Student: The target is vacuolar protein-sorting-associated protein 25 from Anaeramoeba flamelloides.

Target sequence: MSFIWPRYYNLPPFFTLQPVLQTQKKQLQLWCDLILAYTRSKNIHMIDLTEAEDSELFNNKKIERKLTRQSITVVLGYLIDRGNAKWVDKTKEKIQIVWRKPLEWANLIYNWATDNGFINQICTVYELREGDMTQNEEFFGLDIQVFMQALSKLEQKGKAKVFQSESTNESGVKFFA

Starting minibinder sequence: QKLEEMEEEIERMKYEISFAFELYIILVEKEEEEDDENEEKIDELMEELERRDEDLRRLEEEFRKEEEREKKR

Folding the sequences together gives this model.
């Protein structure tokens, strides 16, 4: 299923930060919503800004308009303030995108376990995040710290138990009914 | 001065675009049970914004050319 672009994606001024502050605030909210919808649609958990500058997300080639790198940084600042993004490190070249809250991720993981017959079975964190069985799931490739936060939510509800290992990827997870 | 007048016109055009942009967004978000009249207004406003944006780009380029001429003295 292809991503459906919102109408404002083809509006040339959408790609220039607007000078009226009320309008700019609305514009930035729309950009945040677009980034989250797009990344969710493509299952993109991390954006490399150098590659993304010229990608379809920030560069609409049909109308020949793109966000400047400076404008992208402003938009991403809003996304971080909303709790939907985090810089990978101090270089600010890569940004993690998280379109769901930890509890929402927890529910997706638990429902997968229920639907696929993994109740009372032990899986590794690696098998759940990067394994063959989950490669079509929304949480495939999810940042490991966010993934572990999601598992913690399930433990608090008595729906899972995490068996810590020296390597987080080798930690075990057992889901309960 | 000519550059000052061009800068003022550029700023005016940017603000006019910004107000039209917000109106466009309001109409689009009003959504849902779309009537044909609202769709036509959205299309007309998009065309207007395309024209205004192009006009602004042209004036900005003229500004840069005039700036270069004044540097040459």
């Amino acid at each position: 299923m292809s991503f459906i672009w919102p109408r404002y994606y083809n509006l040339p001024p959408f790609f220039t930060l607007q000078p009226v502050l009320q309008t700019q605030k609305k514009q930035l909210q729309l950009w945040c919503d677009l980034i989250l919808a797009y990344t969710r649609s493509k299952n993109i958990h991390m954006i490399d800004l150098t590659e993304a500058e010229d990608s379809e997300l920030f560069n609409n080639k049909k109308i020949e308009r793109k966000l400047t790198r400076q404008s992208i940084t402003v938009v991403l600042g809003y996304l971080i303030d909303r709790g939907n993004a985090k810089w990978v490190d101090k270089t600010k070249e890569k940004i993690q995108i998280v379109w769901r809250k930890p509890l929402e991720w927890a529910n997706l993981i638990y429902n997968w376990a229920t639907d696929n017959g993994f109740i009372n079975q032990i899986c590794t964190v690696y098998e759940l995040r990067e394994g063959d069985m989950t490669q079509n799931e929304e949480f495939f490739g999810l940042d490991i710290q966010v993934f572990m936060q999601a598992l913690s939510k399930l433990e608090q509800k008595g729906k899972a138990k995490v068996f810590q290992s020296e390597s987080t990827n080798e930690s075990g997870v057992k889901f309960f009914a | 001065q000519k550059l000052e007048e061009m800068e003022e016109e550029i700023e005016r055009m940017k603000y006019e675009i910004s107000f039209a942009f917000e109106l466009y967004i309001i109409l689009v978000e009003k959504e849902e049970e779309e009537d044909d009249e609202n769709e036509e207004k959205i299309d007309e406003l998009m065309e207007e914004l395309e024209r205004r944006d192009e006009d602004l780009r042209r004036l900005e380029e003229e500004f840069r050319k005039e700036e270069e001429r004044e540097k040459k003295r």

Tutor: Every structure and binding outcome we discuss is a prediction from a modeled complex, not a measurement.

Student: What does E22T in the binder do?

Tutor: It is predicted to be neutral. E22 hydrogen-bonds to the target's T23 and rests against it. Threonine keeps the hydrogen bond without the packing, so the negative charge seems dispensable. The starting design remains our baseline, the best design so far.

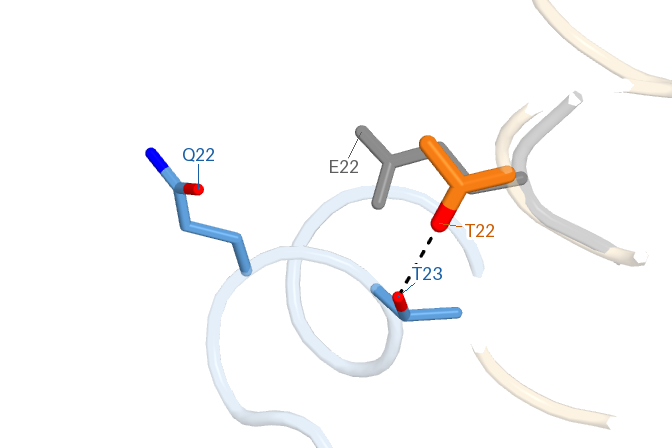
Binder substitution E22T is shown with the old side chain in gray, the new one in orange and target residues Q22 and T23 in blue. Here and below, any dashes link polar atoms that lie close in one sampled model; the text counts only contacts that most of the models share.

Student: What about S18K, also in the binder's first helix?

Tutor: It is predicted to destabilize the complex severely. S18 nestles against the target loop of Q18, P19 and V20, hydrogen-bonding to Q18. With lysine, the binder cannot be placed reliably, perhaps because a long side chain has no room there.

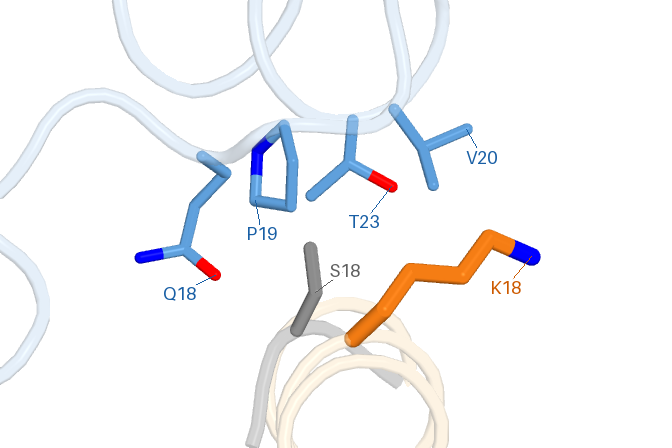
S18K is shown with target residues Q18, P19, V20 and T23.

Student: How does E22L fare?

Tutor: It is computed to be favorable and becomes the baseline. Leucine gives up the hydrogen bond to the target's T23 but lies against Q22, T23 and K26, whose side-chain carbons plausibly suit a nonpolar neighbor. Meanwhile, the binder's S18 gains hydrogen bonds to the target's T23 and V20 backbone, and its L49 reaches the target's P13.

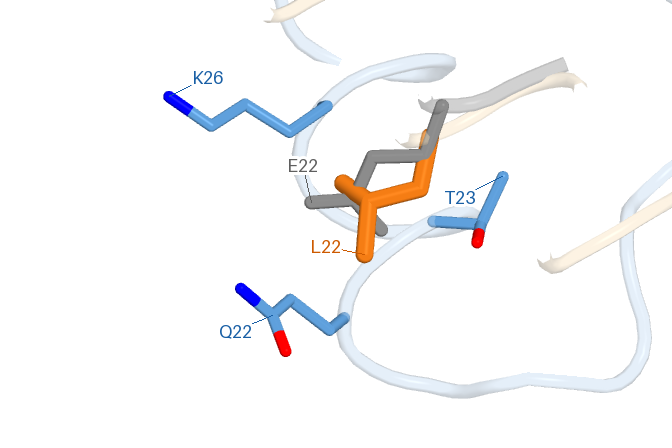
E22L is shown with target residues Q22, T23 and K26.

Student: And Y24K?

Tutor: That is predicted to be highly damaging. The tyrosine, on the first helix, leans on the target's Y8 and L11, whereas lysine finds no lasting partner. The binder's M46 also loses touch with the target's N10. A flexible, charged side chain is probably a poor replacement for a ring on this hydrophobic patch.

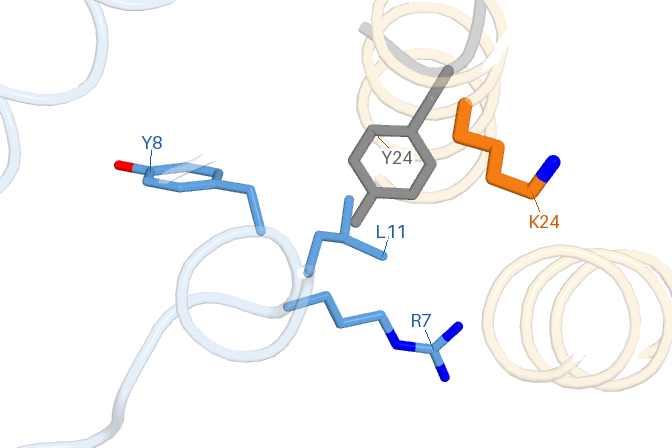
Y24K appears beside target residues R7, Y8 and L11.

Student: What happens with Y15M?

Tutor: It is predicted to be tolerated, with no real gain, so Y15 stays. Both side chains cover the target's P19 and V20, suggesting that this contact needs nonpolar surface but not necessarily a ring.

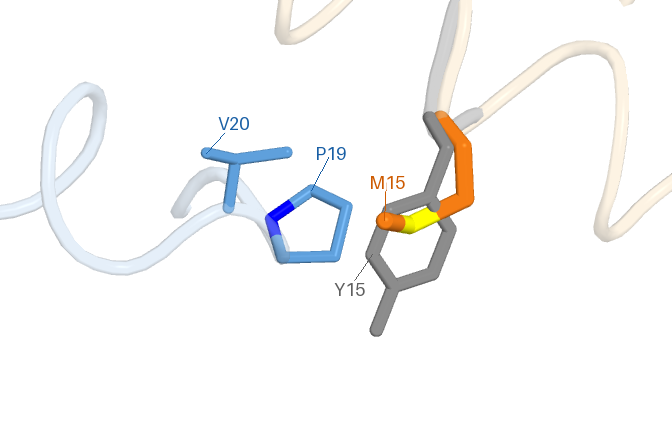
Y15M appears beside target residues P19 and V20.

Student: What does F21Q do?

Tutor: It is computed to be strongly unfavorable. From the first helix, F21 fits among the target's L11, P13, F14, Q18, T23 and Q27. The glutamine variant has no dependable binding arrangement, likely because a polar amide cannot fill this partly hydrophobic site as a phenyl ring does.

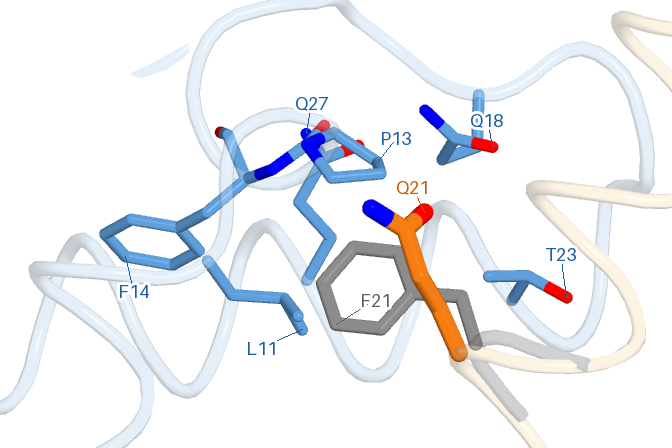
F21Q is laid onto the baseline's pose among target residues L11, P13, F14, Q18, T23 and Q27.

Student: Suppose I17F, S18D and F21H come together?

Tutor: That variant is far inferior by the score. In the baseline, I17 touches the target's P13, S18 hydrogen-bonds to the target loop, and F21 fills the neighboring site. The variant's placement is too uncertain to describe new contacts. A charge by the loop or a more polar ring could hurt, but the effects cannot be separated.

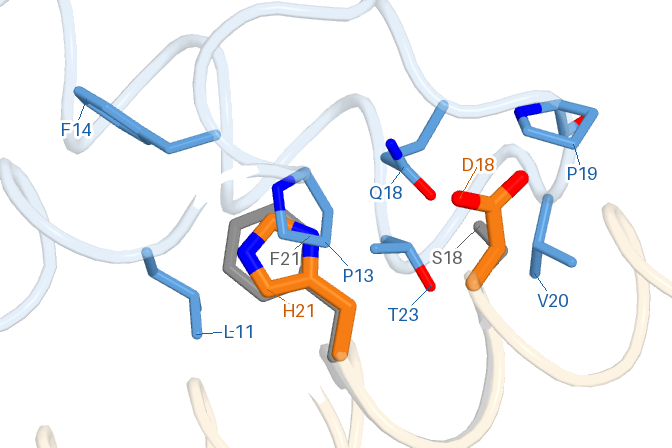
F21H and S18D are laid onto the baseline's pose with target residues L11, P13, F14, Q18, P19, V20 and T23.

Student: What about S18K, F21W and R57M?

Tutor: Together they are predicted to be severely deleterious, and no trustworthy pose emerges. R57M, on the binder's second helix, removes a positive charge near the target's R65, while F21W enlarges a closely surrounded ring. S18K was already very damaging alone, so we learn little about its companions.

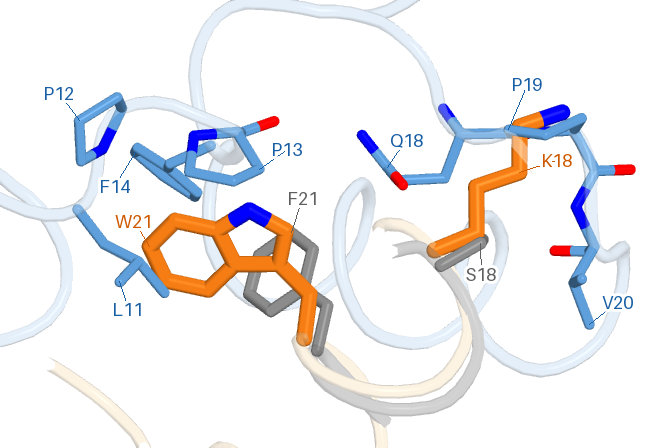
F21W and S18K are laid onto the baseline's pose with target residues L11, P12, P13, F14, Q18, P19 and V20.

Student: How do F19D, F21Y and E29W fare?

Tutor: They are predicted to destabilize the complex. Tyrosine keeps the same target neighbors as F21, but aspartate mostly loses F19's contact with the target's V20. Tryptophan trades E29's salt bridge to the target's K26 for glancing contacts, and the binder's M46 leaves the target's N10. Those losses could explain the result, though tyrosine's added hydroxyl may also carry a cost.

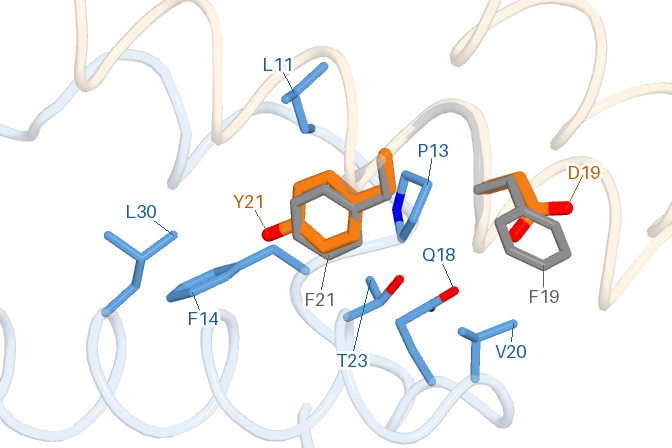
F21Y and F19D are shown with target residues L11, P13, F14, Q18, V20, T23 and L30.

Student: And S18W alone?

Tutor: It is predicted to be very damaging. Serine hydrogen-bonds to the target's Q18, T23 and V20 backbone, while the tryptophan variant has no convincing placement. Since lysine behaves similarly, small size and a well-placed hydroxyl appear to matter here.

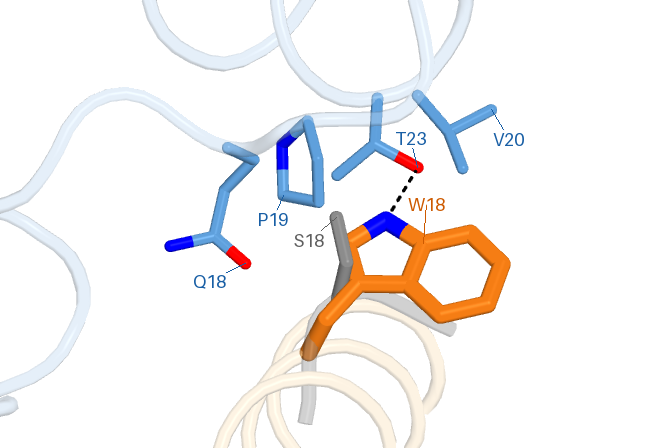
S18W is shown with target residues Q18, P19, V20 and T23.

Student: What does R57W change?

Tutor: It is predicted to be neutral and is not kept. Tryptophan still lies against the target's R65, without the like-charge pairing, and the binder's I42 gains contact with the target's R7. These contacts do not explain the lack of benefit.

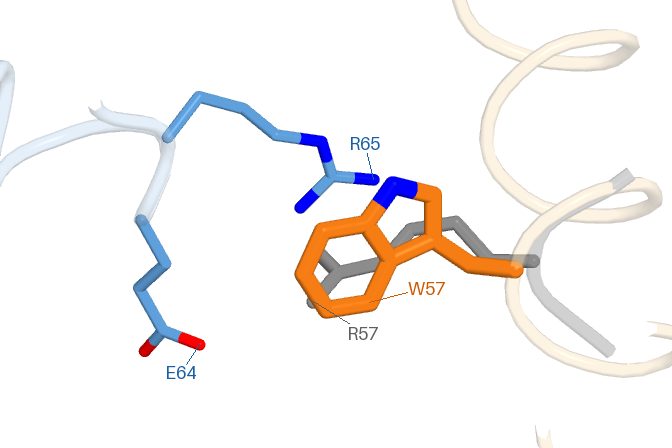
R57W appears beside target residues E64 and R65.

Student: What about M46E, on the second helix?

Tutor: It is predicted to stabilize the complex and joins E22L in the baseline. Methionine touches the target's N10 and L11; glutamate keeps the L11 contact and forms a salt bridge with R7. That charge pairing seems to outweigh some lost packing, as the binder's F21 and L49 leave the target's L11, and F21 also leaves Q27.

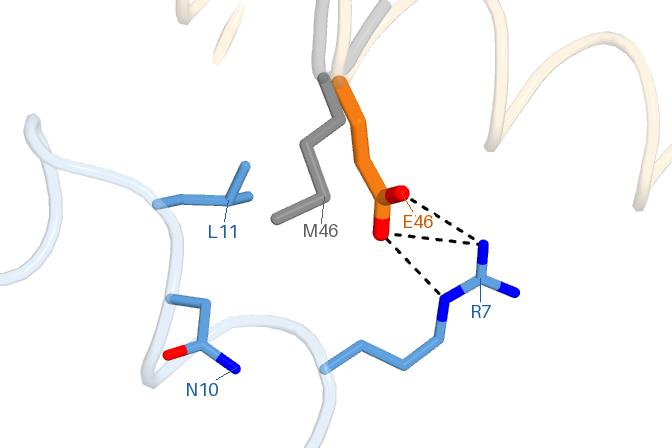
M46E appears beside target residues R7, N10 and L11.

Student: How does a variant with S18F, F21L and I25F compare?

Tutor: It is far inferior by the score. The binder's F25 adds the target's F14, T23 and Q27 to isoleucine's neighbors, K26 and L30. However, F18 lacks serine's hydrogen bonds, and L21 no longer reaches the target's P13 and F14. The binder's Y15 and F19 also let go of the target loop. New contacts, including some on the second helix, apparently cannot compensate.

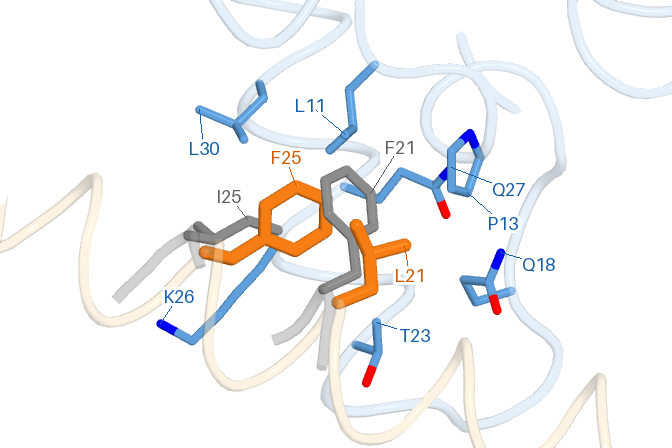
F21L and I25F are shown with target residues L11, P13, Q18, T23, K26, Q27 and L30.

Student: And L49A?

Tutor: It is computed to be unfavorable. This second-helix leucine touches the target's P13, whereas alanine touches L11 instead. Although the binder's F21 regains the target's L11 and Q27, a methyl group probably leaves this nonpolar region less well filled.

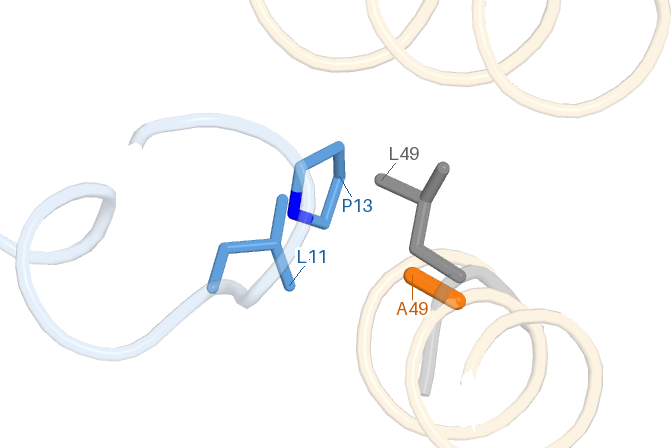
L49A is shown with target residues L11 and P13.

Student: What do I42L, D53S and R58V do together?

Tutor: They are predicted to be advantageous, and all enter the baseline. They lie on the second helix, where L42 settles against the target's R7, which isoleucine only grazes. S53 stays against the target's P12 but gives up the salt bridge to R65. Neither residue at binder position 58 makes lasting target contact.

Elsewhere, the binder's R57 no longer sits near the like-charged R65, while its E31 loses a salt bridge to the target's R7 and its L49 leaves P13. Closer packing and less repulsion may help, but no single substitution can take the credit.

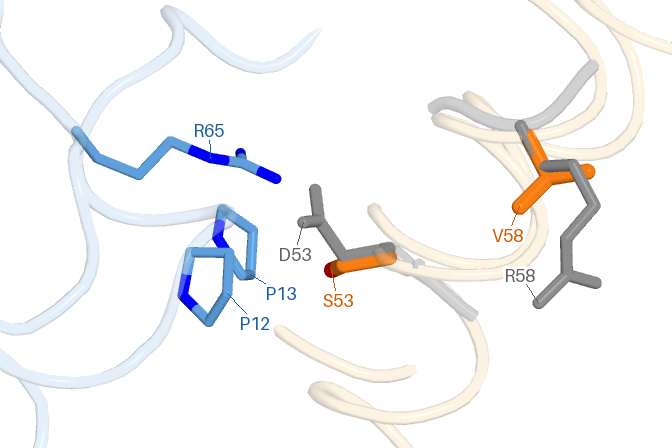
D53S and R58V are shown with target residues P12, P13 and R65.

Student: What about K14H, L22A and E29R?

Tutor: The combination is predicted to be strongly deleterious. Binder position 14 only brushes the target loop either way. Alanine retains the target's T23 but loses Q22 and K26, and arginine replaces the salt bridge to K26 with a like charge. The binder's S18 also loses a hydrogen bond to T23. Lost packing and lost charge pairing probably both contribute.

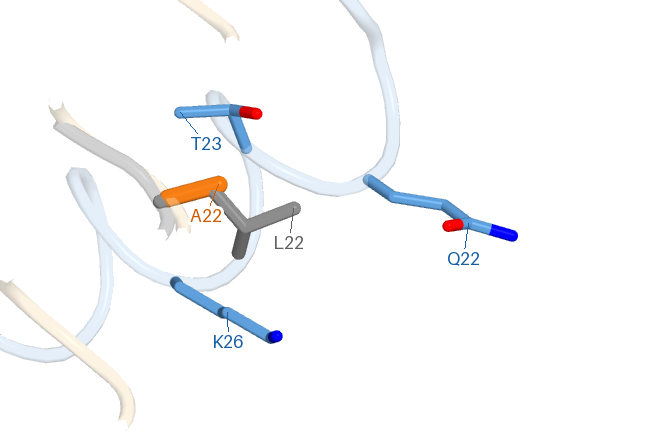
L22A appears beside target residues Q22, T23 and K26.

Student: And Y15N, L22S and Y24M?

Tutor: They are predicted to destabilize the complex greatly. Asparagine scarcely reaches the target's P19 and V20, serine keeps only T23 of leucine's partners, and methionine holds L11 while adding R7. The binder's S18 also loses hydrogen bonds to the target's T23 and V20 backbone. Smaller polar neighbors may leave S18 poorly supported, even though the binder's F21 and L49 regain some packing.

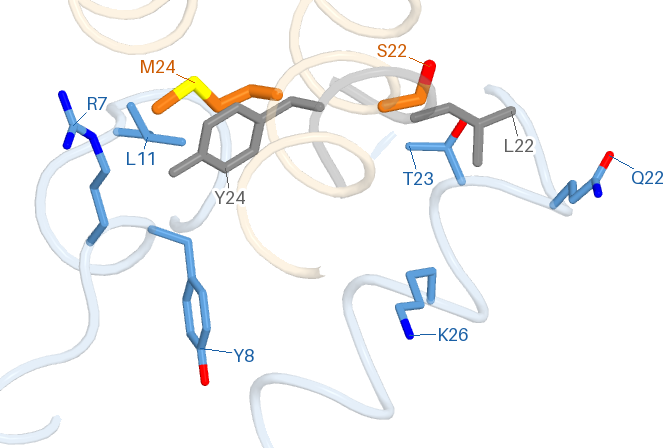
Y24M and L22S are shown with target residues R7, Y8, L11, Q22, T23 and K26.

Student: Which design is best overall?

Tutor: The one carrying E22L, I42L, M46E, D53S and R58V. It is far superior to the starting design by the score, and its interface is predicted with confidence.

Final sequence: QKLEEMEEEIERMKYEISFAFLLYIILVEKEEEEDDENEEKLDELEEELERRSEDLRVLEEEFRKEEEREKKR

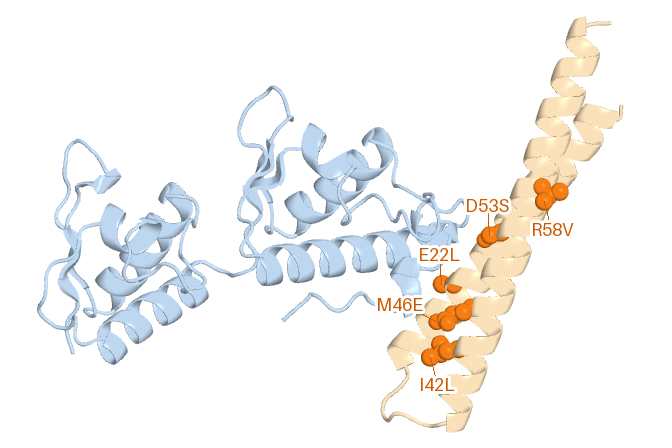
The whole final complex is shown with the target in pale blue, the binder in pale orange and the side chains that differ from the start as orange spheres.

Student: So what does this target want from a binder?

Tutor: On the binder's first helix, the predictions favor a small hydrogen-bonding serine at 18 against the target's Q18–V20 loop, with nonpolar support from positions 15 and 19. They favor phenylalanine at 21 by the target's P13 and F14, leucine at 22 along Q22, T23 and K26, and tyrosine at 24 on L11. An acidic residue at 29 complements the target's K26, though that evidence comes only from combined substitutions.

On the second helix, they favor leucine over alanine at 49 and negative charge near the target's R7, where the binder's E39, D43 and E46 form salt bridges and L42 adds packing. Position 57 appears more forgiving. The predictions argue against bulk or charge at 18, a polar replacement at 21, lysine at 24, and combinations that shrink the side chain at 22.